The binder covers a patch of a Mammaliicoccus glyoxalase where a tyrosine sits among charged and polar side chains on a helix, bordered by loops and the end of another helix. The binder itself is a helical miniprotein of 88 residues. All structures and outcomes described here are model predictions, untested by experiment.

Target sequence: MYQLKNWDHVQLSAPKGSEDKARYFYCNQLGFKEVEKPESLRGNGGVWFNINQIDLHIGIEEEFEPLKKAHPAINVENLDDLKEHLTNEKIEFKADNRFPDANRIHLLDPFGNRLEFIEKQ

Starting binder: MSAEERQRKDAQFVNEVVKRFESLKREIRAFLPEAEAERAIRTLSGYLDQAAALVEAGDHSGFQTVMMAFFDERDAAHREIDARRRAQ

The binder's first helix lays F13 against the target's R23, Y24 and N28, while V17 and R20 meet target D20. From its third helix, F63, M68 and F71 pack on target Y24, and polar side chains reach outward to target K16, K21, E89 and K90. Every mutation below is in the binder, and each variant is built on and compared with the best design so far.

The first variant, R20E + S61K, gives a large predicted loss, and the model cannot place it reliably on the target. Binder R20 had formed a salt bridge with target D20 while lying along target R23, and S61, on the third helix, had hydrogen-bonded to target K90. Each mutation puts a like charge opposite a former partner, so repulsion at either site is plausible.

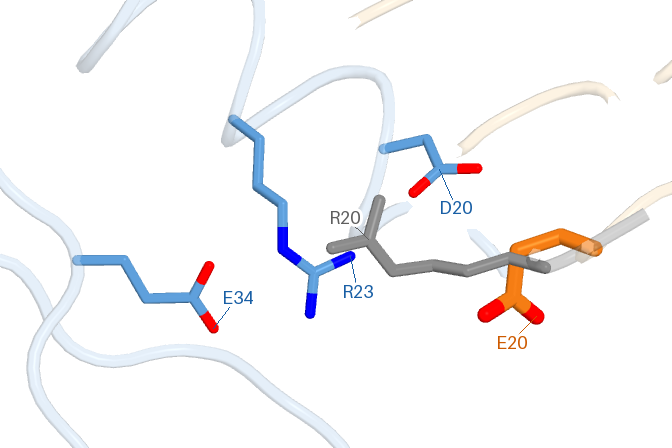
R20E beside target D20, R23 and E34, with the old side chain in gray, the new one in orange and target residues in blue. Only one of the repeated predictions is pictured each time, with dashes for its possible hydrogen bonds; the text follows the consensus of the predictions, so the two can differ.

F71H + D82E brings a clear predicted loss. Phenylalanine 71 spanned target D20, K21 and Y24, whereas the smaller, more polar histidine reaches only D20 and K21. Farther along the third helix, E82 keeps the salt bridge to target K16 but approaches the negative target E62. Weaker aromatic packing or the added repulsion could account for the result.

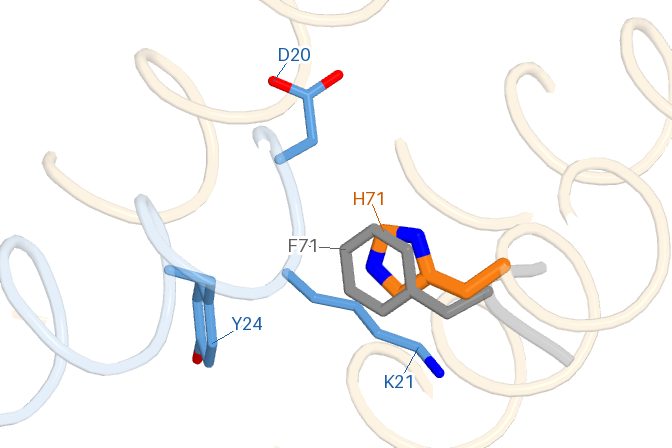
F71H with target D20, K21 and Y24.

With R20E + F71E, the predicted loss is large, and no dependable binding geometry emerges. The arginine that paired with target D20 and the ring that covered it both become carboxylates. This probably crowds negative charge around the aspartate while removing nonpolar cover from target Y24.

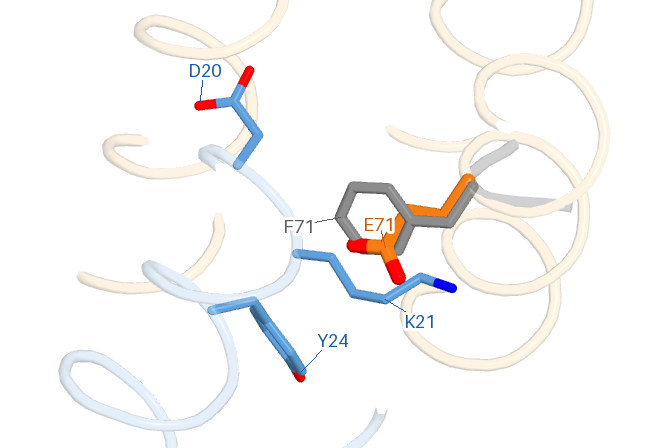
F71E, laid onto the earlier design's pose, with target D20, K21 and Y24.

F13V + D82H also produces a large predicted loss and an uncertain placement. Valine is probably too short to stretch across target R23, Y24 and N28 as F13 did. Histidine, for its part, lacks the negative charge with which binder D82 engaged target K16.

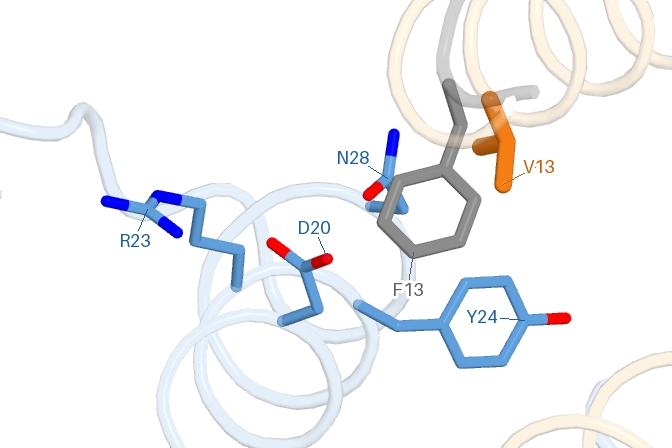
F13V with target D20, R23, Y24 and N28.

S61D + H78A, both on the third helix, yields a clear predicted gain. The serine's hydrogen bond to target K90 becomes a salt bridge, a natural match for a lysine. Alanine gives up the histidine's packing on target G17. Elsewhere, binder R86 pairs with target E62, and K9 gains a backbone hydrogen bond to target N28. Better charge pairing is a likely explanation, though neither mutation is tried alone. Both are carried forward in the new best design so far.

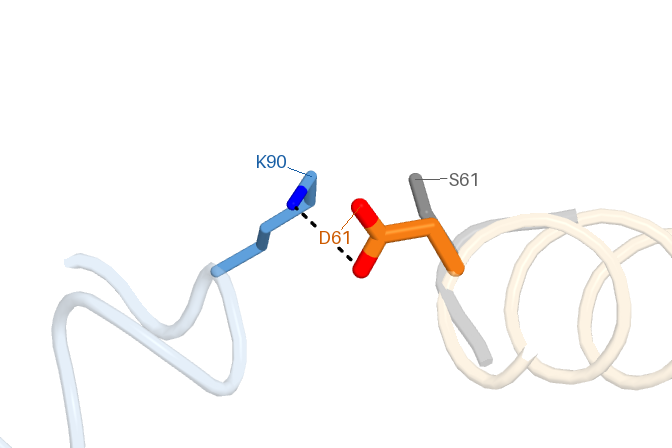
S61D with target K90.

On the first helix, K9E + V17A results in a clear predicted loss. E9 retains the backbone hydrogen bond to target N28 and adds a salt bridge to target K33. Alanine, however, only grazes target D20, where valine had packed, and binder M68 loses contact with target Y24. The new polar contacts apparently fail to make up for the thinner packing.

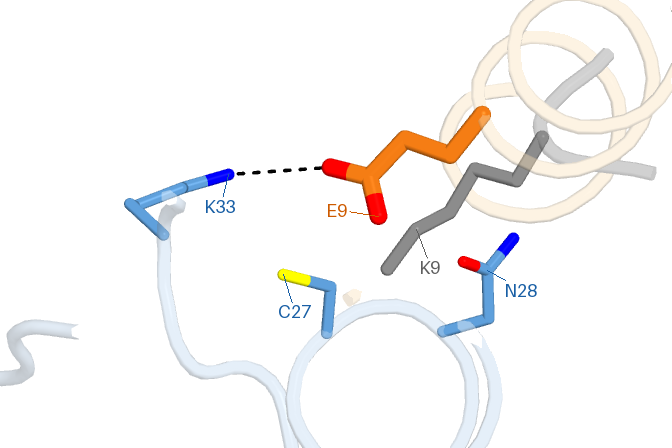
K9E with target C27, N28 and K33.

A clear predicted loss follows F13Y + F63L. Tyrosine preserves the packing on target R23, Y24 and N28 and adds a hydrogen bond to the backbone of target D20. Leucine scarcely reaches target Y24, which F63 had packed against, and the bridge from binder D61 to target K90 disappears. An extra hydrogen bond may be poor compensation for loosening the third helix's hold.

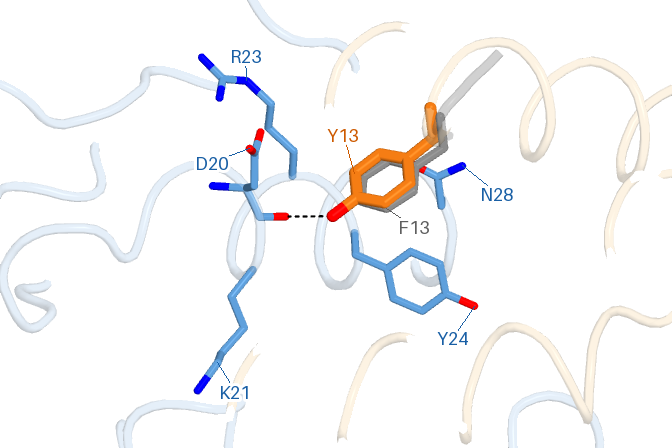
F13Y with target D20, K21, R23, Y24 and N28.

For F13L + R86L, the model predicts a large loss and settles on no reliable arrangement. Leucine remains hydrophobic at position 13 but lacks the flat face that lay on target R23, Y24 and N28. Near the end of the third helix, it cannot reproduce the salt bridge from R86 to target E62. Either change could contribute.

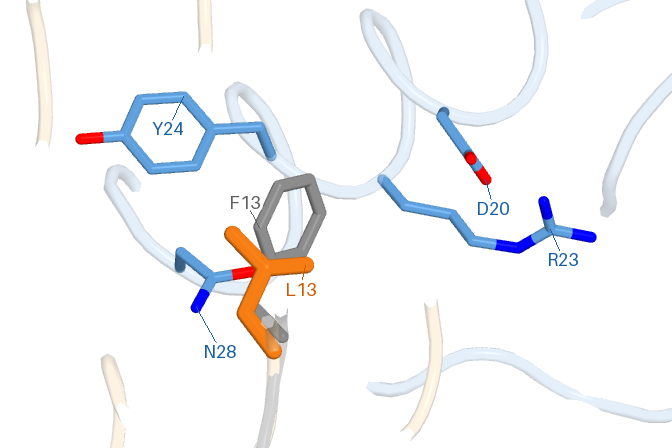
F13L with target D20, R23, Y24 and N28.

M1R + R6Y gives a clear predicted gain. Neither the N-terminal methionine nor R6 on the first helix had a persistent contact with the target. Now R1 hydrogen-bonds to the backbone of target N28, and Y6 to target E89. Binder K9 and H60 give up their bonds to those same residues, and F63 leaves target Y24, so the interface is rearranged. The long arginine and the rigid tyrosine may reach these partners more comfortably. With both mutations kept, this becomes the best design so far.

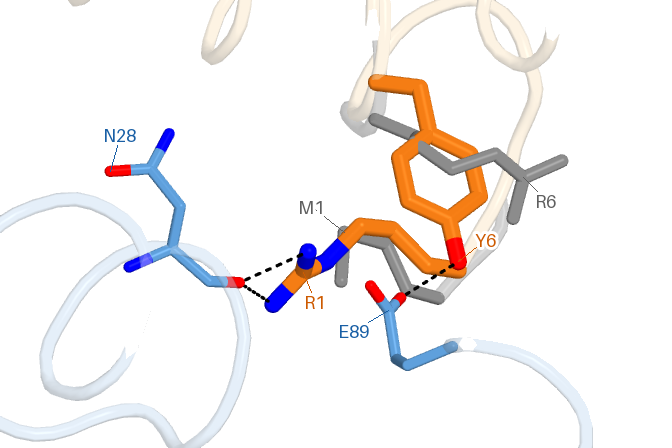
R6Y and M1R with target N28 and E89.

R74E + D82E, on the third helix, leaves predicted binding about the same and is not kept. Glutamate 74 trades the arginine's packing on target G17 for a position near the negative target D20. Residue 82 lies near target E62 whether it is aspartate or glutamate. These like charges seem tolerable, perhaps because they remain exposed to water.

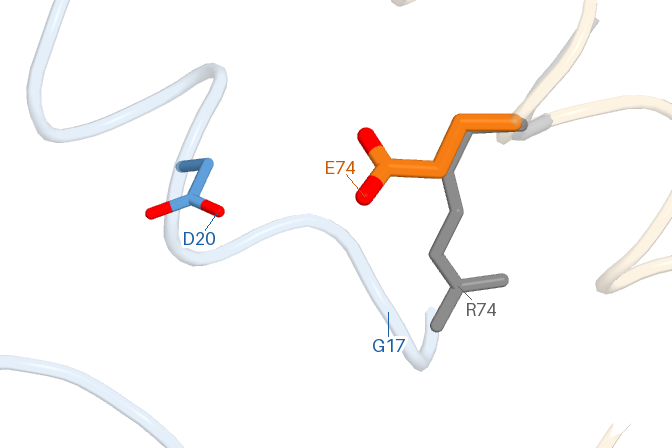
R74E with target G17 and D20.

Little changes in the prediction with E27D + D75E, and the best design so far stands. On the first helix, E27 only brushed target K16, and the shorter aspartate has no lasting contact. On the third, E75 preserves the salt bridge to target K21 and adds a hydrogen bond to target S18. Either acid appears able to serve the lysine.

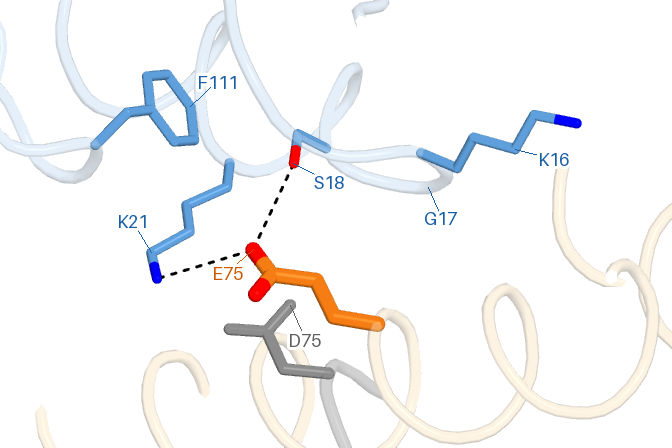
D75E with target K16, G17, S18, K21 and F111.

R85Q + R86H is likewise neutral in the prediction and is not adopted. Glutamine removes a positive charge from beside target K16, while histidine gives up the arginine's salt bridges to target E62 and E63. The effects may cancel, or this end of the third helix may simply contribute little.

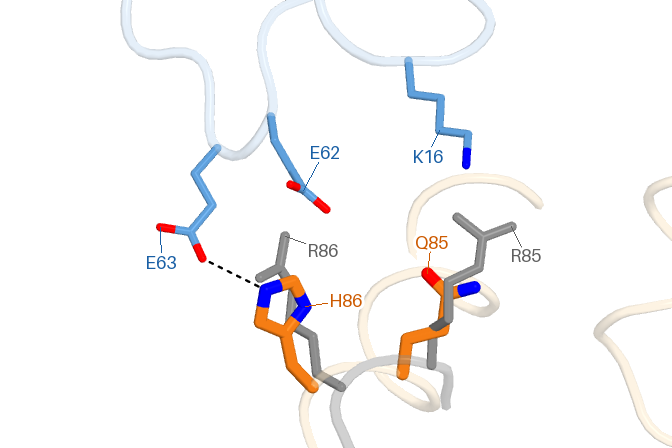
R86H and R85Q with target K16, E62 and E63.

Y6Q + F71R incurs a large predicted loss, with the binder's position left unresolved. Glutamine replaces the tyrosine that bonded to target E89, and arginine replaces the ring lying over target D20, K21 and Y24. Although arginine could pair with the aspartate, it would also bring positive charge toward the lysine and probably pack less well.

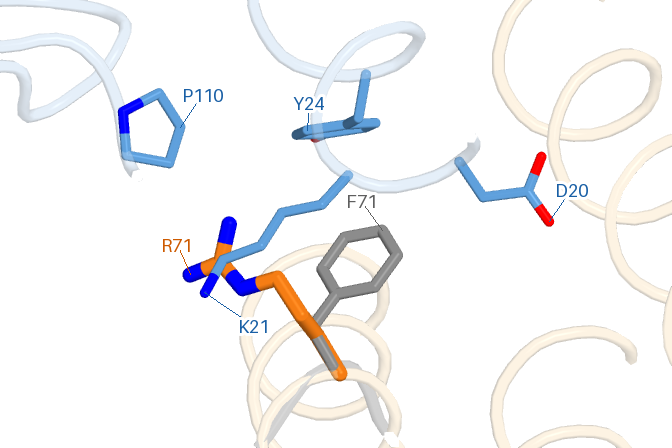
F71R, laid onto the earlier design's pose, with target D20, K21, Y24 and P110.

The predicted loss for R20S + F71Y is large, and again no trustworthy complex forms in the model. Serine has neither the charge to pair with target D20 nor the length to lie along target R23. Tyrosine keeps the ring at position 71, but its hydroxyl may be hard to accommodate. The pairing leaves open whether tyrosine alone would be tolerated.

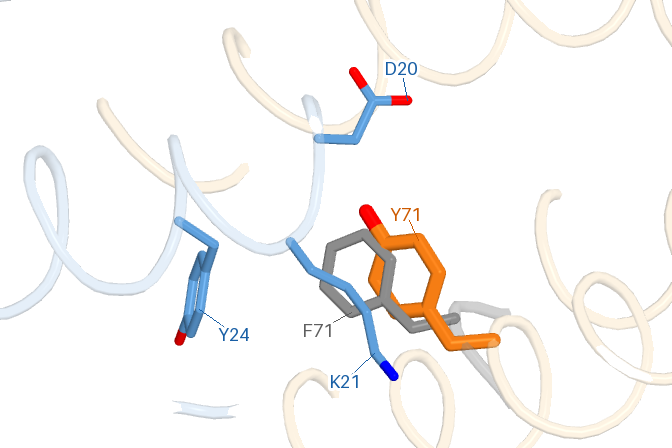
F71Y with target D20, K21 and Y24.

Y6Q + I81V leads to a large predicted loss. Glutamine makes only glancing contact with target E89, where tyrosine had hydrogen-bonded. Binder H60 and F63 recover their earlier contacts, but Q64 and F71 stop packing on target Y24. Since position 81, on the third helix, has no sustained target contact in either form, the tyrosine is the likelier cause, although an effect of valine within the binder is possible.

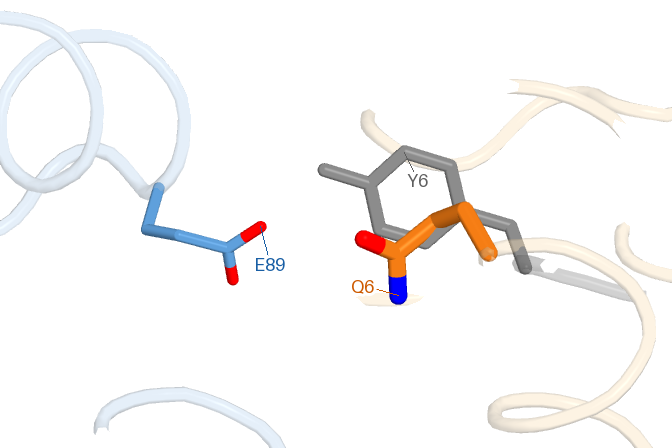
Y6Q with target E89.

R20D + F71L carries a large predicted loss. The binder's new aspartate makes no stable contact, forfeiting the arginine's salt bridge to target D20 and its packing on target R23. Leucine 71 still covers target D20 and K21 but falls short of Y24. As with histidine, the shortfall suggests that phenylalanine's size and shape suit this site.

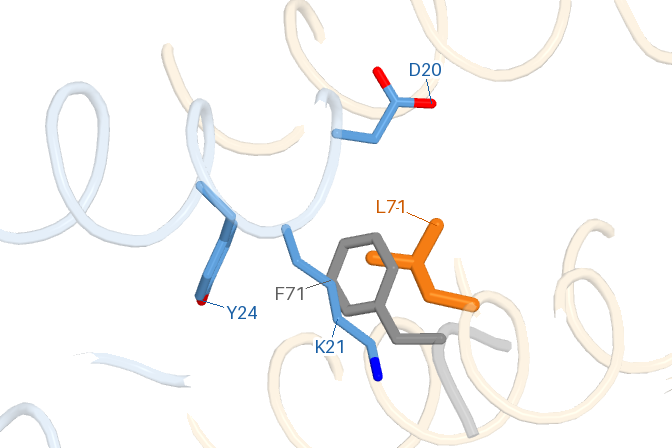
F71L with target D20, K21 and Y24.

From F13Y + F71I comes a large predicted loss. Both new side chains pack on the same target residues as the phenylalanines did, so their own contacts do not explain it. Elsewhere, binder Y6 moves from target E89 to target H85 and N88, R1 releases target N28, and V17 leaves target D20. Altered shapes at the center may shift how the first helix sits.

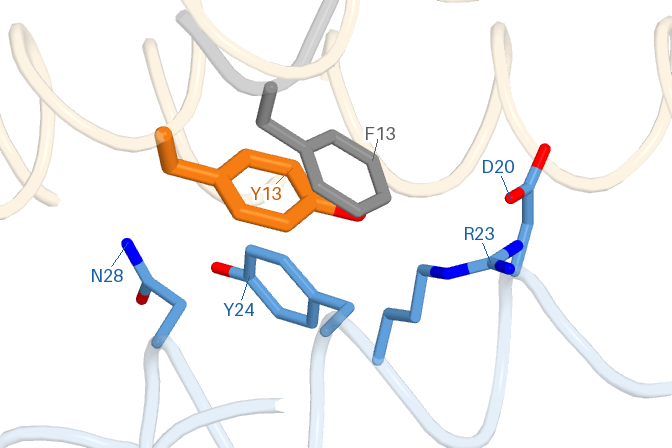
F13Y with target D20, R23, Y24 and N28.

R1S + E27R shows a large predicted loss. The short serine drops the arginine's hydrogen bond to the backbone of target N28, and R27 puts a positive charge near target K16, which glutamate had only skimmed. Binder Q64 and F71 also lose their packing on target Y24. Lost anchoring and new repulsion are both credible causes.

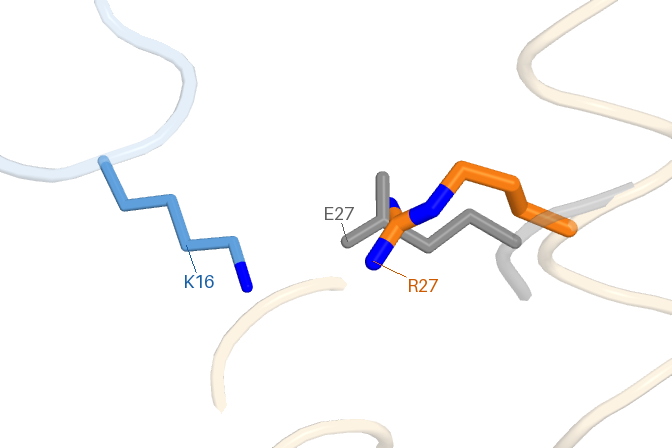
E27R with target K16.

F13Y + E27A registers a large predicted loss, with no convincing placement on the target. Tyrosine adds a hydroxyl to the ring that lay on target R23, Y24 and N28, while alanine removes a glutamate that hardly met target K16. Every variant containing F13Y fares worse, which casts suspicion on the hydroxyl, but each includes another mutation, and E27 may matter in ways its contacts do not show.

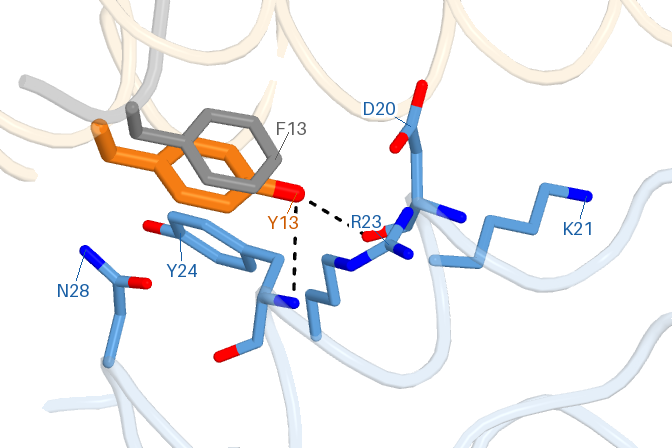
F13Y with target D20, K21, R23, Y24 and N28.

The best design overall carries M1R + R6Y + S61D + H78A. It represents a large predicted gain over the starting binder, and its interface is modelled with confidence.

Final binder: RSAEEYQRKDAQFVNEVVKRFESLKREIRAFLPEAEAERAIRTLSGYLDQAAALVEAGDHDGFQTVMMAFFDERDAAAREIDARRRAQ

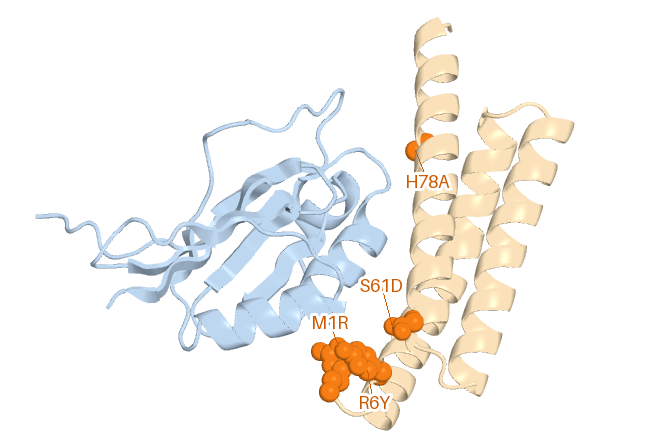
The final complex, with the target in pale blue, the binder in pale orange and side chains that differ from the start as orange spheres.

Against this target, the predictions favor a nonpolar center on the helix bearing D20, K21, R23 and Y24. Phenylalanines at binder positions 13 and 71 supply it, supported by V17, M68 and Q64, while R20 offers both a positive charge for target D20 and a long side chain to rest on target R23. Every variant altering position 13, 20 or 71 gives a predicted loss, though always alongside a second mutation.

Around that center, the predictions favor an acid at binder position 61 for target K90, either acid at 75 for target K21, and far-reaching hydrogen-bond donors at the N-terminal end: R1 for target N28 and Y6 for target E89. Positions 74, 78, 82, 85 and 86 appear more forgiving. The changes to avoid are shrinking or adding polarity to the central rings, placing an acid at position 20, bringing positive charge toward target K16 or K90, and accepting a new polar contact at the expense of central packing.